Tuning a minibinder to an AAA+ ATPase domain

A lone tyrosine, set in a strand between two valines, is the most distinctive residue of this binding site. Around it lie aliphatic side chains, polar loops and a helix bearing an arginine. The target is an AAA+ ATPase domain-containing protein from Pseudomonadota, possibly just one domain of it, and the binder has 81 residues. All structures are computed, and each change in binding reflects a model's assessment of that variant's interface rather than a measurement.

Target sequence: MTGQLNLPLRLSDSASFDNFYPIGNEEVVEVVRSVTKRANDKPSLFIHGPPGSGKSHLLQALSRLTIEEHGLNVYVPAGASGVSPDLVSQLNADTVVCLDDLEQIVGDREWEEGILELYERLNGGDGVLIVSAKQPPSLVGLDLADLATRFAAGGVYSIKPLAEPDLPPAMRFRAGMRGLDLPDSVIQYLIRRLPRNSSVLFSLLDRIDKAAFSRQRRITVPFVKELEKEFFSEY

Starting binder: MKEEIELDKSHVKNGRRLSADELMAFSPEDQIKMGLIMQKIAELRKEFIKENGITLEELKTNEKFRQEFTELVIKLLDKEL

Modelled complex:
């Protein structure tokens, strides 16, 4: 069974706007951040991009900011166990609703109808529906044309994965936010050895940091090589 | 850290407001249920302020009003749990 390396990554430092590397995605970051300031006049934002581009990070960052500002917020991974359209439909019109990975419910009639009802309720209030997907609204495969039309009429933004030249500075940025001394030689070793995907590299950085702390070791190329069997066998 | 309203669920620390990290660690189902409860508390707060002819700042700073509102929230939580 392959593909575990391509799953959404949970970072040990909680996802926030402060630790999102913004280069190349400045517009979408600013649009999403501005939701809590009521600068967005549309009931929905639709964020699309490939796996590992930072979609979940942005939605979680918004959820965190909304909670910190004492707003009504719900973060929902689409298709999560125990979550039904009936439960979500009870949220009031002032809620910031983050719905992550829309593909998990595409084609489920009850879910698509529930989301459409939620969209209409939020349109009548001060809330917003923020949705992530791999494809834009017209291509994601929604069965309800009305729902696809509603998303397309809202804010639609793409998010792009980091280009390869941006991977080293992004890794330095993330290490800096943790106060972690990450030598350039380790950065170059990891980029050379692993898929050049920021989500994989950031997740591995977190795991290396934790291993170094628990084993009381400095992060060096020899140390990372010792961890290769544990970490690279999962990739 | 604001300590006006406390939600006591099996997954949270007693006696304080949940941080964003703590709230986001709950299951998605429980996060939605907590959101629904927070909606009801927000509605209750608006009614309490209106009925007592006070401001939100007065509710936050006056111990008598805080205690009275906290008791209403506790009753709400008992009903919802």
């Amino acid at each position: 069974m392959t593909g575990q390396l391509n799953l959404p990554l949970r970072l040990s430092d909680s996802a926030s706007f402060d630790n999102f590397y913004p280069i190349g995605n400045e517009e979408v970051v600013e649009v999403v951040r501005s939701v809590t300031k009521r600068a967005n006049d549309k009931p929905s934002l639709f964020i699309h991009g490939p796996p590992g581009s930072g979609k979940s990070h942005l939605l979680q960052a918004l959820s965190r900011l909304t909670i910190e500002e004492h707003g009504l917020n719900v973060y929902v991974p689409a298709g999560a166990s125990g979550v039904s359209p009936d439960l979500v439909s009870q949220l009031n019109a002032d809620t910031v609703v983050c719905l992550d990975d829309l593909e998990q419910i595409v084609g489920d009639r009850e879910w698509e109808e529930g989301i459409l009802e939620l969209y209409e309720r939020l349109n009548g209030g001060d809330g917003v529906l923020i949705v992530s997907a791999k494809q834009p609204p017209s291509l994601v495969g929604l069965d309800l044309a009305d729902l696809a039309t509603r998303f397309a009429a809202g804010g639609v933004y793409s998010i792009k994965p980091l280009a390869e030249p941006d991977l080293p500075p992004a890794m330095r940025f993330r290490a800096g936010m943790r106060g972690l001394d990450l030598p350039d030689s380790v950065i170059q070793y990891l980029i050379r050895r692993l898929p050049r995907n920021s989500s994989v590299l950031f997740s591995l950085l977190d795991r290396i940091d934790k291993a170094a702390f628990s084993r009381q070791r400095r992060i060096t190329v020899p140390f990372v090589k010792e961890l290769e069997k544990e970490f690279f066998s999962e990739y | 850290m604001k300590e006006e309203i406390e939600l006591d669920k099996s997954h949270v620390k007693n006696g304080r407001r949940l941080s964003a990290d703590e709230l986001m660690a709950f299951s998605p189902e429980d996060q939605i249920k907590m959101g629904l409860i927070m909606q009801k508390i927000a509605e209750l707060r608006k009614e309490f302020i209106k009925e007592n002819g006070i401001t939100l700042e007065e509710l936050k700073t006056n111990e008598k009003f805080r205690q009275e509102f906290t008791e209403l929230v506790i009753k709400l939580l008992d009903k919802e749990l």

The starting binder uses mainly its second and third helices. From helix 2, Ala20, Leu23 and Met24 gather around the target's Ile67, while Asp21 forms a salt bridge with the target's Arg64 and a hydrogen bond with its Ser14. From helix 3, Pro28, Glu29, Ile32, Leu36 and Gln39 cover the strand containing the target's Tyr75 and the surface running on to its Asn92. Each mutant is compared with the parent, meaning the best design so far.

1. Gln31Glu with Lys33Ile is predicted to impair binding severely. In the parent, these helix 3 residues only graze the target's Tyr75 and Leu87, respectively. The mutant gains a negative charge and loses a positive one, and the model cannot place it reliably. Such light contacts do not explain so large an effect.

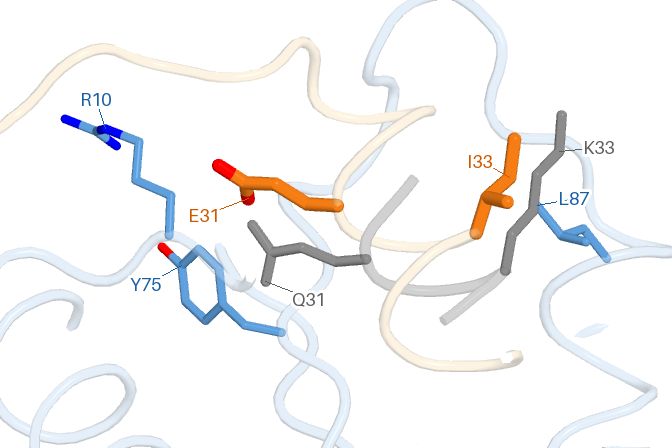
Gln31Glu and Lys33Ile near the target's Arg10, Tyr75 and Leu87, with old side chains gray, new ones orange and target residues blue. Here and below, any dashes link polar atoms that lie close in one sampled model; some don't hold up in repeat predictions, and the text doesn't count them.

2. Arg17Val, Gln39Asn and Glu43Asn together are predicted to destabilize the complex. The parent's Arg17, in a loop, hydrogen-bonds to the target's His70. Gln39 lies against the target's Leu91 and Asn92 and bonds to the latter's backbone, which makes it more involved than Glu43, which only brushes Asn92. Valine cannot make a side-chain hydrogen bond, and asparagine has less reach than glutamine, but without a dependable model of the complex the cause is uncertain.

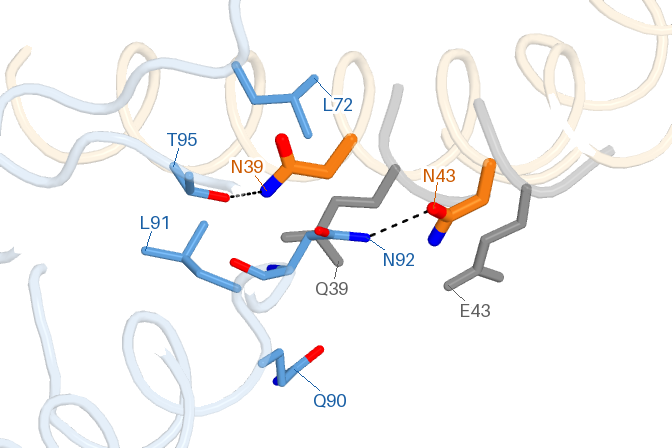
Gln39Asn and Glu43Asn beside the target's Leu72, Gln90, Leu91 and Asn92.

3. A mutant carrying Asp21Gln, Ile32Met and Gln39Tyr is predicted to bind much more weakly. It gives up the charge that pairs with the target's Arg64, puts a longer chain against the target's Val74, Val76, Val83 and Leu87, and brings a ring toward Asn92. Lost attraction or crowding could be responsible, though no reliable placement emerges to distinguish them.

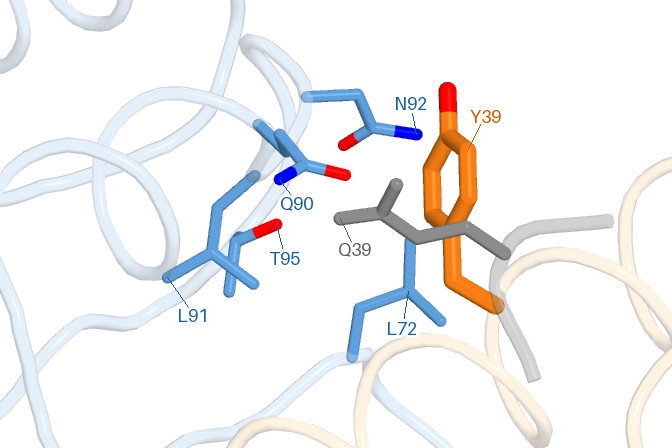
Gln39Tyr, with the mutant laid onto the parent's pose, near the target's Leu72, Leu91 and Asn92.

4. Lys2Thr with Arg17Ser is predicted to be neutral. Position 2, in helix 1, stays clear of the target. Serine at 17 loses the arginine's contacts with the target's His70, and the binder repositions without evident cost, suggesting that this hydrogen bond is dispensable. The parent is retained.

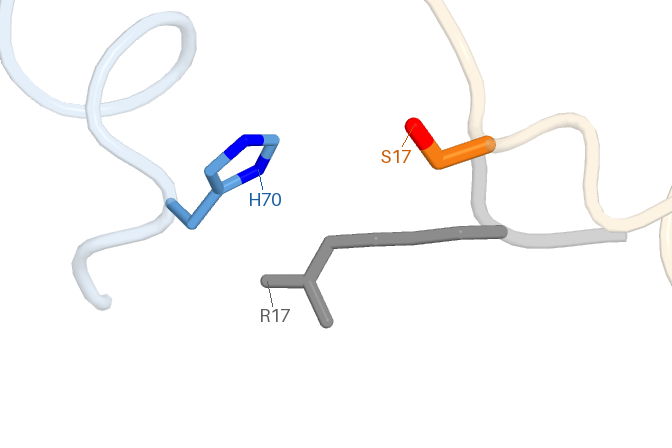
Arg17Ser beside the target's His70.

5. Combining Arg17Ile and Leu36Ala is predicted to be deleterious. The parent's Leu36 rests against the target's Gln90 and Leu91, and a methyl group would cover far less of that surface. Since mutant 4 tolerates losing Arg17, the truncation is a reasonable suspect. However, a branched isoleucine might also disturb the loop, and the mutant's placement is too uncertain to settle the matter.

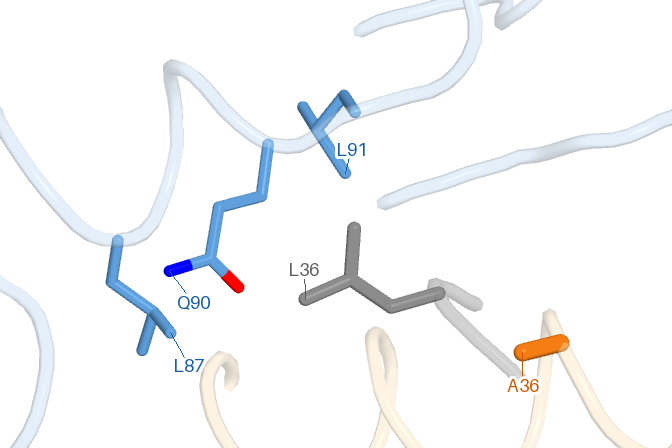
Leu36Ala facing the target's Leu87, Gln90 and Leu91.

6. Arg17Gly, Ile32Val and Ala42Tyr are jointly predicted to improve binding. Gly17 makes no lasting contact. Val32 loses the target's Val76 but keeps Val74, Val83 and Leu87. Where Ala42 did not reach the target, Tyr42 lies against its Leu72 and hydrogen-bonds to the backbone of His70, using both the nonpolar ring and its polar tip. The binder also shifts, bringing Phe26 and Met34 against the target's N-terminal segment. The added contacts plausibly contribute, although no substitution is isolated. This mutant becomes the parent.

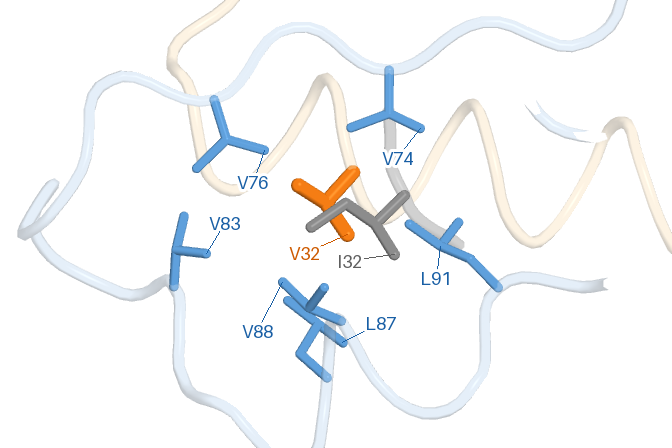
Ile32Val among the target's Val74, Val76, Val83 and Leu87.

7. Phe26Leu with Leu81Trp leaves predicted binding about the same. The parent's Phe26, in a loop, covers the target from Leu5 to Pro8, and its terminal Leu81 grazes Leu5. Neither replacement keeps hold of the target, and the binder's Met34 also leaves Leu5. These N-terminal contacts therefore seem to matter little, and the parent stands.

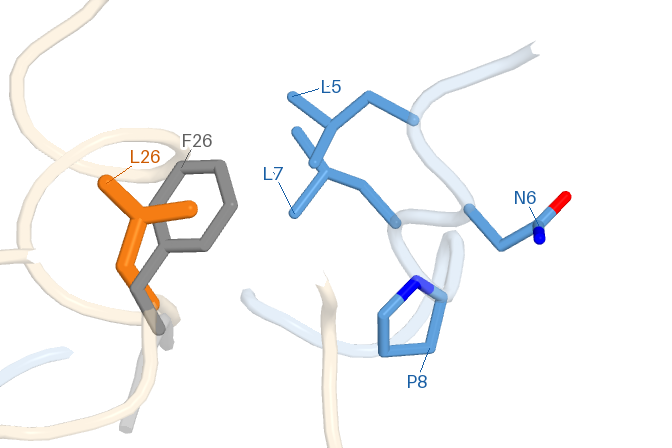
Phe26Leu alongside the target's Leu5, Asn6, Leu7 and Pro8.

8. The pair Lys9Gly and Glu29Ser is predicted to weaken binding. Position 9 is away from the interface, and Ser29 meets the target's Gly82 just as glutamate did. The binder's Phe26 and Met34 lose some N-terminal contacts, but mutant 7 sheds those without penalty. The contacts thus offer little explanation; glycine may instead loosen helix 1.

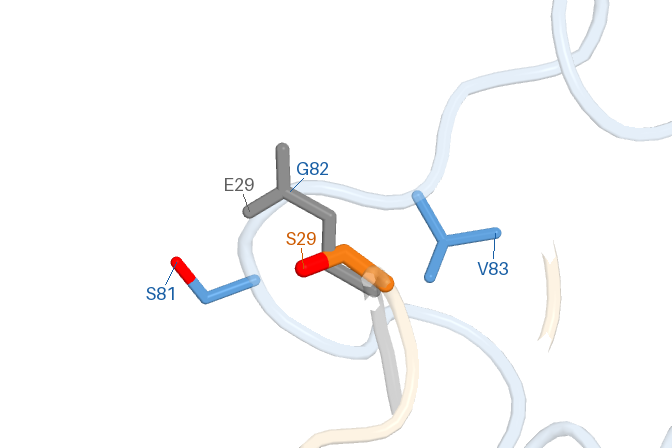
Glu29Ser next to the target's Ser81, Gly82 and Val83.

9. Gln31Glu alone is predicted to destabilize the complex greatly. The glutamine makes only glancing contact with the target's Val74 and Tyr75, yet its replacement leaves the model unable to dock the binder with confidence. Because the side chains are almost the same size, charge or hydrogen bonding is the likely cause: a carboxylate is costly to shield from water and cannot donate a bond as an amide does. This substitution could also account for mutant 1.

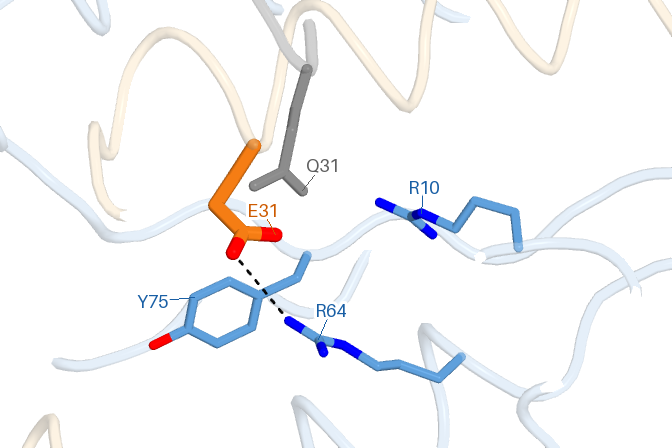
Gln31Glu near the target's Arg10, Arg64 and Tyr75.

10. With Lys9Ser, Lys13Leu and Met38Tyr, the binder is predicted to bind more weakly. The helix 1 positions remain out of contact, and Tyr38 skims the target's Leu72 no more closely than methionine. The binder moves, separating Met24 from the target's Arg64 and losing some N-terminal contacts. The larger ring apparently gains nothing, though the loss cannot be assigned to it.

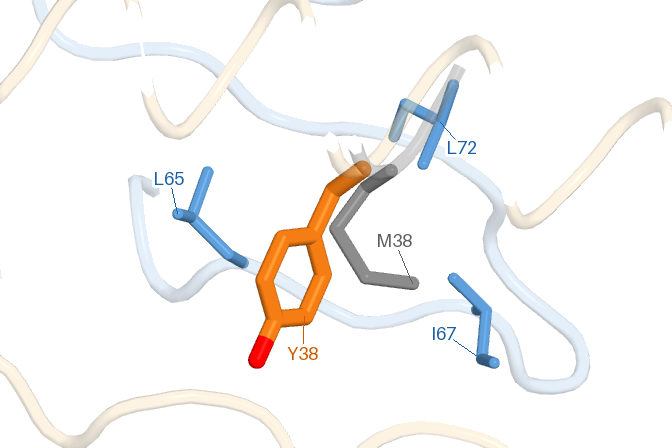
Met38Tyr near the target's Leu65, Ile67 and Leu72.

11. Ala20Trp, Met24Trp and Glu29Ser are together predicted to impair binding. Trp20 keeps the target's Arg64 and Ile67, adds Ser63 and hydrogen-bonds to Ser14. Trp24, however, leaves Ser63, Arg64 and Ile67, retaining Gln60 and reaching Tyr75. Ser29 still meets Gly82. As the binder shifts, its Lys33 finds the target's Leu87, but Leu23 loses Ile67 and Phe26 loses Asn6 and Leu7. The bulky rings may pry helix 2 from its seat, although Glu29Ser, shared with mutant 8, could also contribute.

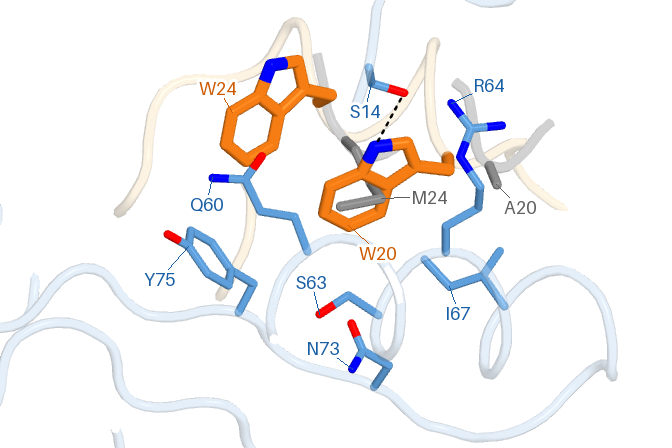
Ala20Trp and Met24Trp by the target's Ser14, Gln60, Ser63, Arg64, Ile67 and Tyr75.

12. Asp8Tyr with Leu23Ile is predicted to stabilize the complex substantially. Position 8 touches the target in neither form, and Ile23 meets the target's Ile67 as leucine did. The binder resettles, with Lys33 reaching the target's Leu87 and with Phe26 and Met34 giving up N-terminal contacts. Branching nearer the backbone may fit Ile67 better, or Tyr8 may act through the binder's fold, but the contacts do not explain the size of the gain. Both substitutions pass into the new parent.

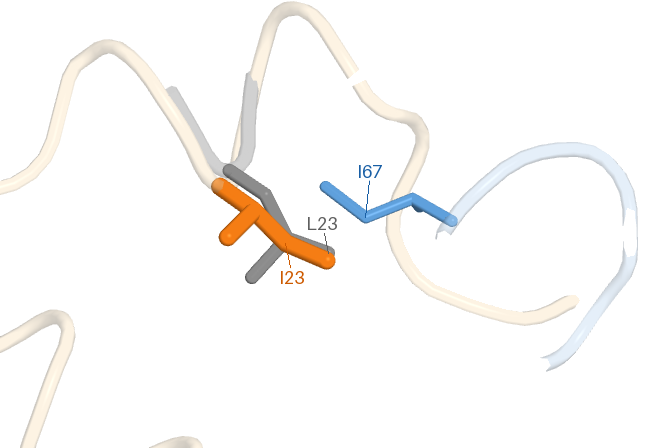
Leu23Ile against the target's Ile67.

13. The single substitution Leu36Phe is predicted to be strongly deleterious. Phenylalanine touches the same target residues as leucine: Leu87, Gln90 and Leu91. Its neighbors suffer, however, as Val32 loses the target's Val74, Lys33 loses Leu87 and Gln39 loses Leu72. New hydrogen bonds from the binder's Tyr42 to Asp94 and from Glu43 to Asn92 do not compensate. The rigid ring probably wedges helix 3 away from its best fit.

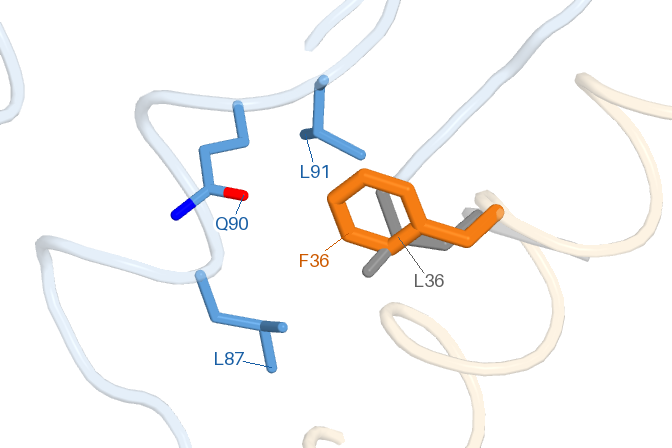
Leu36Phe facing the target's Leu87, Gln90 and Leu91.

14. With Gln39Ser, the binder is predicted to bind more tightly. The parent's glutamine touches the target's Leu72, Leu91 and Asn92 and bonds to the backbones of Gln90 and Asn92. Serine keeps only contact with Asn92, and the binder's Lys33 leaves Leu87. Further along helix 3, Tyr42 now both lies against and hydrogen-bonds to the target's Asp94, while Glu43 bonds to Asn92. Those bonds also appear in mutant 13, so they are insufficient by themselves. A very small side chain may let them form without disturbing the packing of Val32. This mutant becomes the parent.

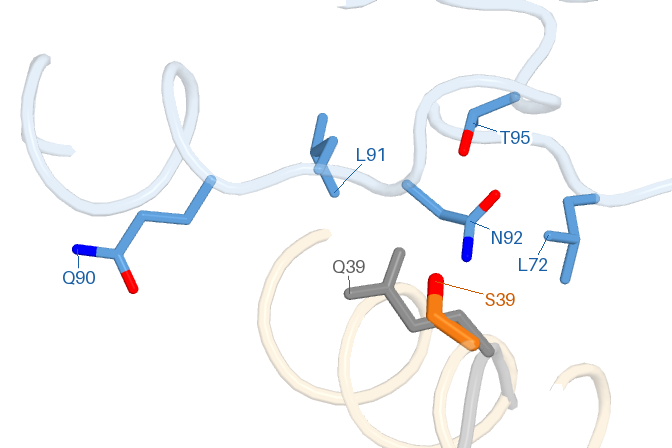
Gln39Ser beside the target's Leu72, Gln90, Leu91 and Asn92.

15. Glu29His is predicted to have little effect on binding. Histidine meets the target's Gly82 as glutamate does, and the binder's Lys33 regains Leu87. Glycine offers no side chain to pair with, which may explain why the negative charge is unnecessary here. The parent is kept.

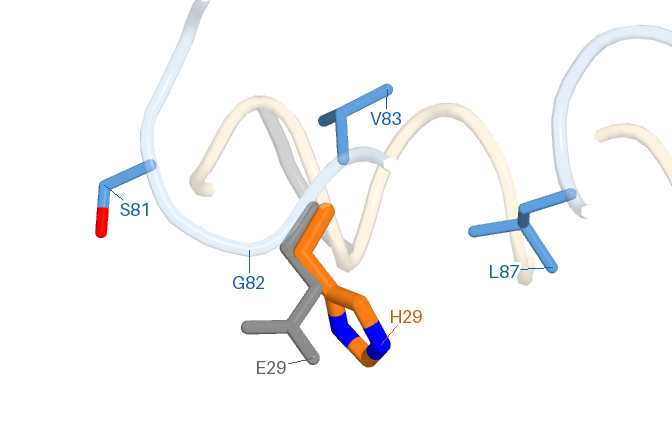
Glu29His near the target's Gly82, Val83 and Leu87.

16. Asp21Gln, Glu29Tyr and Glu43Ser in combination are predicted to destabilize the complex. Gln21 loses the salt bridge and merely brushes the target's Leu11, Ser14 and Arg64, while Ser43 no longer hydrogen-bonds to Asn92. Tyr29 keeps the target's Gly82 and adds Leu87, which Lys33 also reaches. The lost polar interactions probably outweigh this extra packing, although their separate costs are unknown.

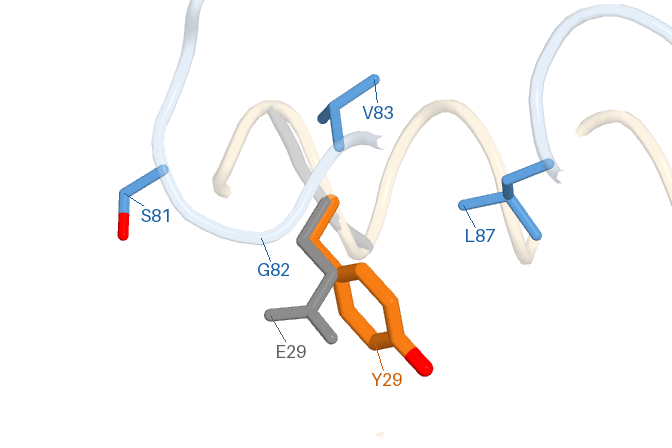
Glu29Tyr near the target's Gly82, Val83 and Leu87.

The best design is mutant 14, which carries Asp8Tyr, Arg17Gly, Leu23Ile, Ile32Val, Gln39Ser and Ala42Tyr. Its interface is modelled with confidence, and it is predicted to bind far more tightly than the starting binder.

Final binder: MKEEIELYKSHVKNGRGLSADEIMAFSPEDQVKMGLIMSKIYELRKEFIKENGITLEELKTNEKFRQEFTELVIKLLDKEL

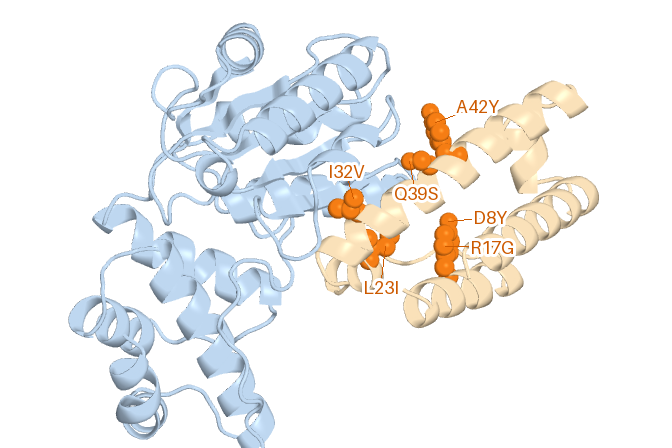
The final complex, with the target pale blue, the binder pale orange and side chains that differ from the start as orange spheres.

For this target, the predictions favor two closely seated helices with modest nonpolar side chains. On helix 2, Ala20 and Ile23 meet the target's Ile67, flexible Met24 spans Gln60, Ser63 and Arg64, and acidic Asp21 pairs with Arg64. On helix 3, Pro28 meets the target's Pro77 and Ala80, Val32 fits against Val74, Val83 and Leu87, and Leu36 covers Leu87, Gln90 and Leu91. Further along, a small serine at 39 accompanies Tyr42 and Glu43, which hydrogen-bond to the target's Asp94 and Asn92. Tyr8 is worth retaining, since its effect is not separated from that of Ile23. The arginine at 17 and contacts with the target's N-terminus appear optional, and position 29 accepts histidine as well as glutamate.

The clearest things to avoid are glutamate in place of the neutral Gln31 and phenylalanine at 36. Combined substitutions also caution against alanine at 36, tryptophans at 20 and 24, and removing the acids at 21 and 43.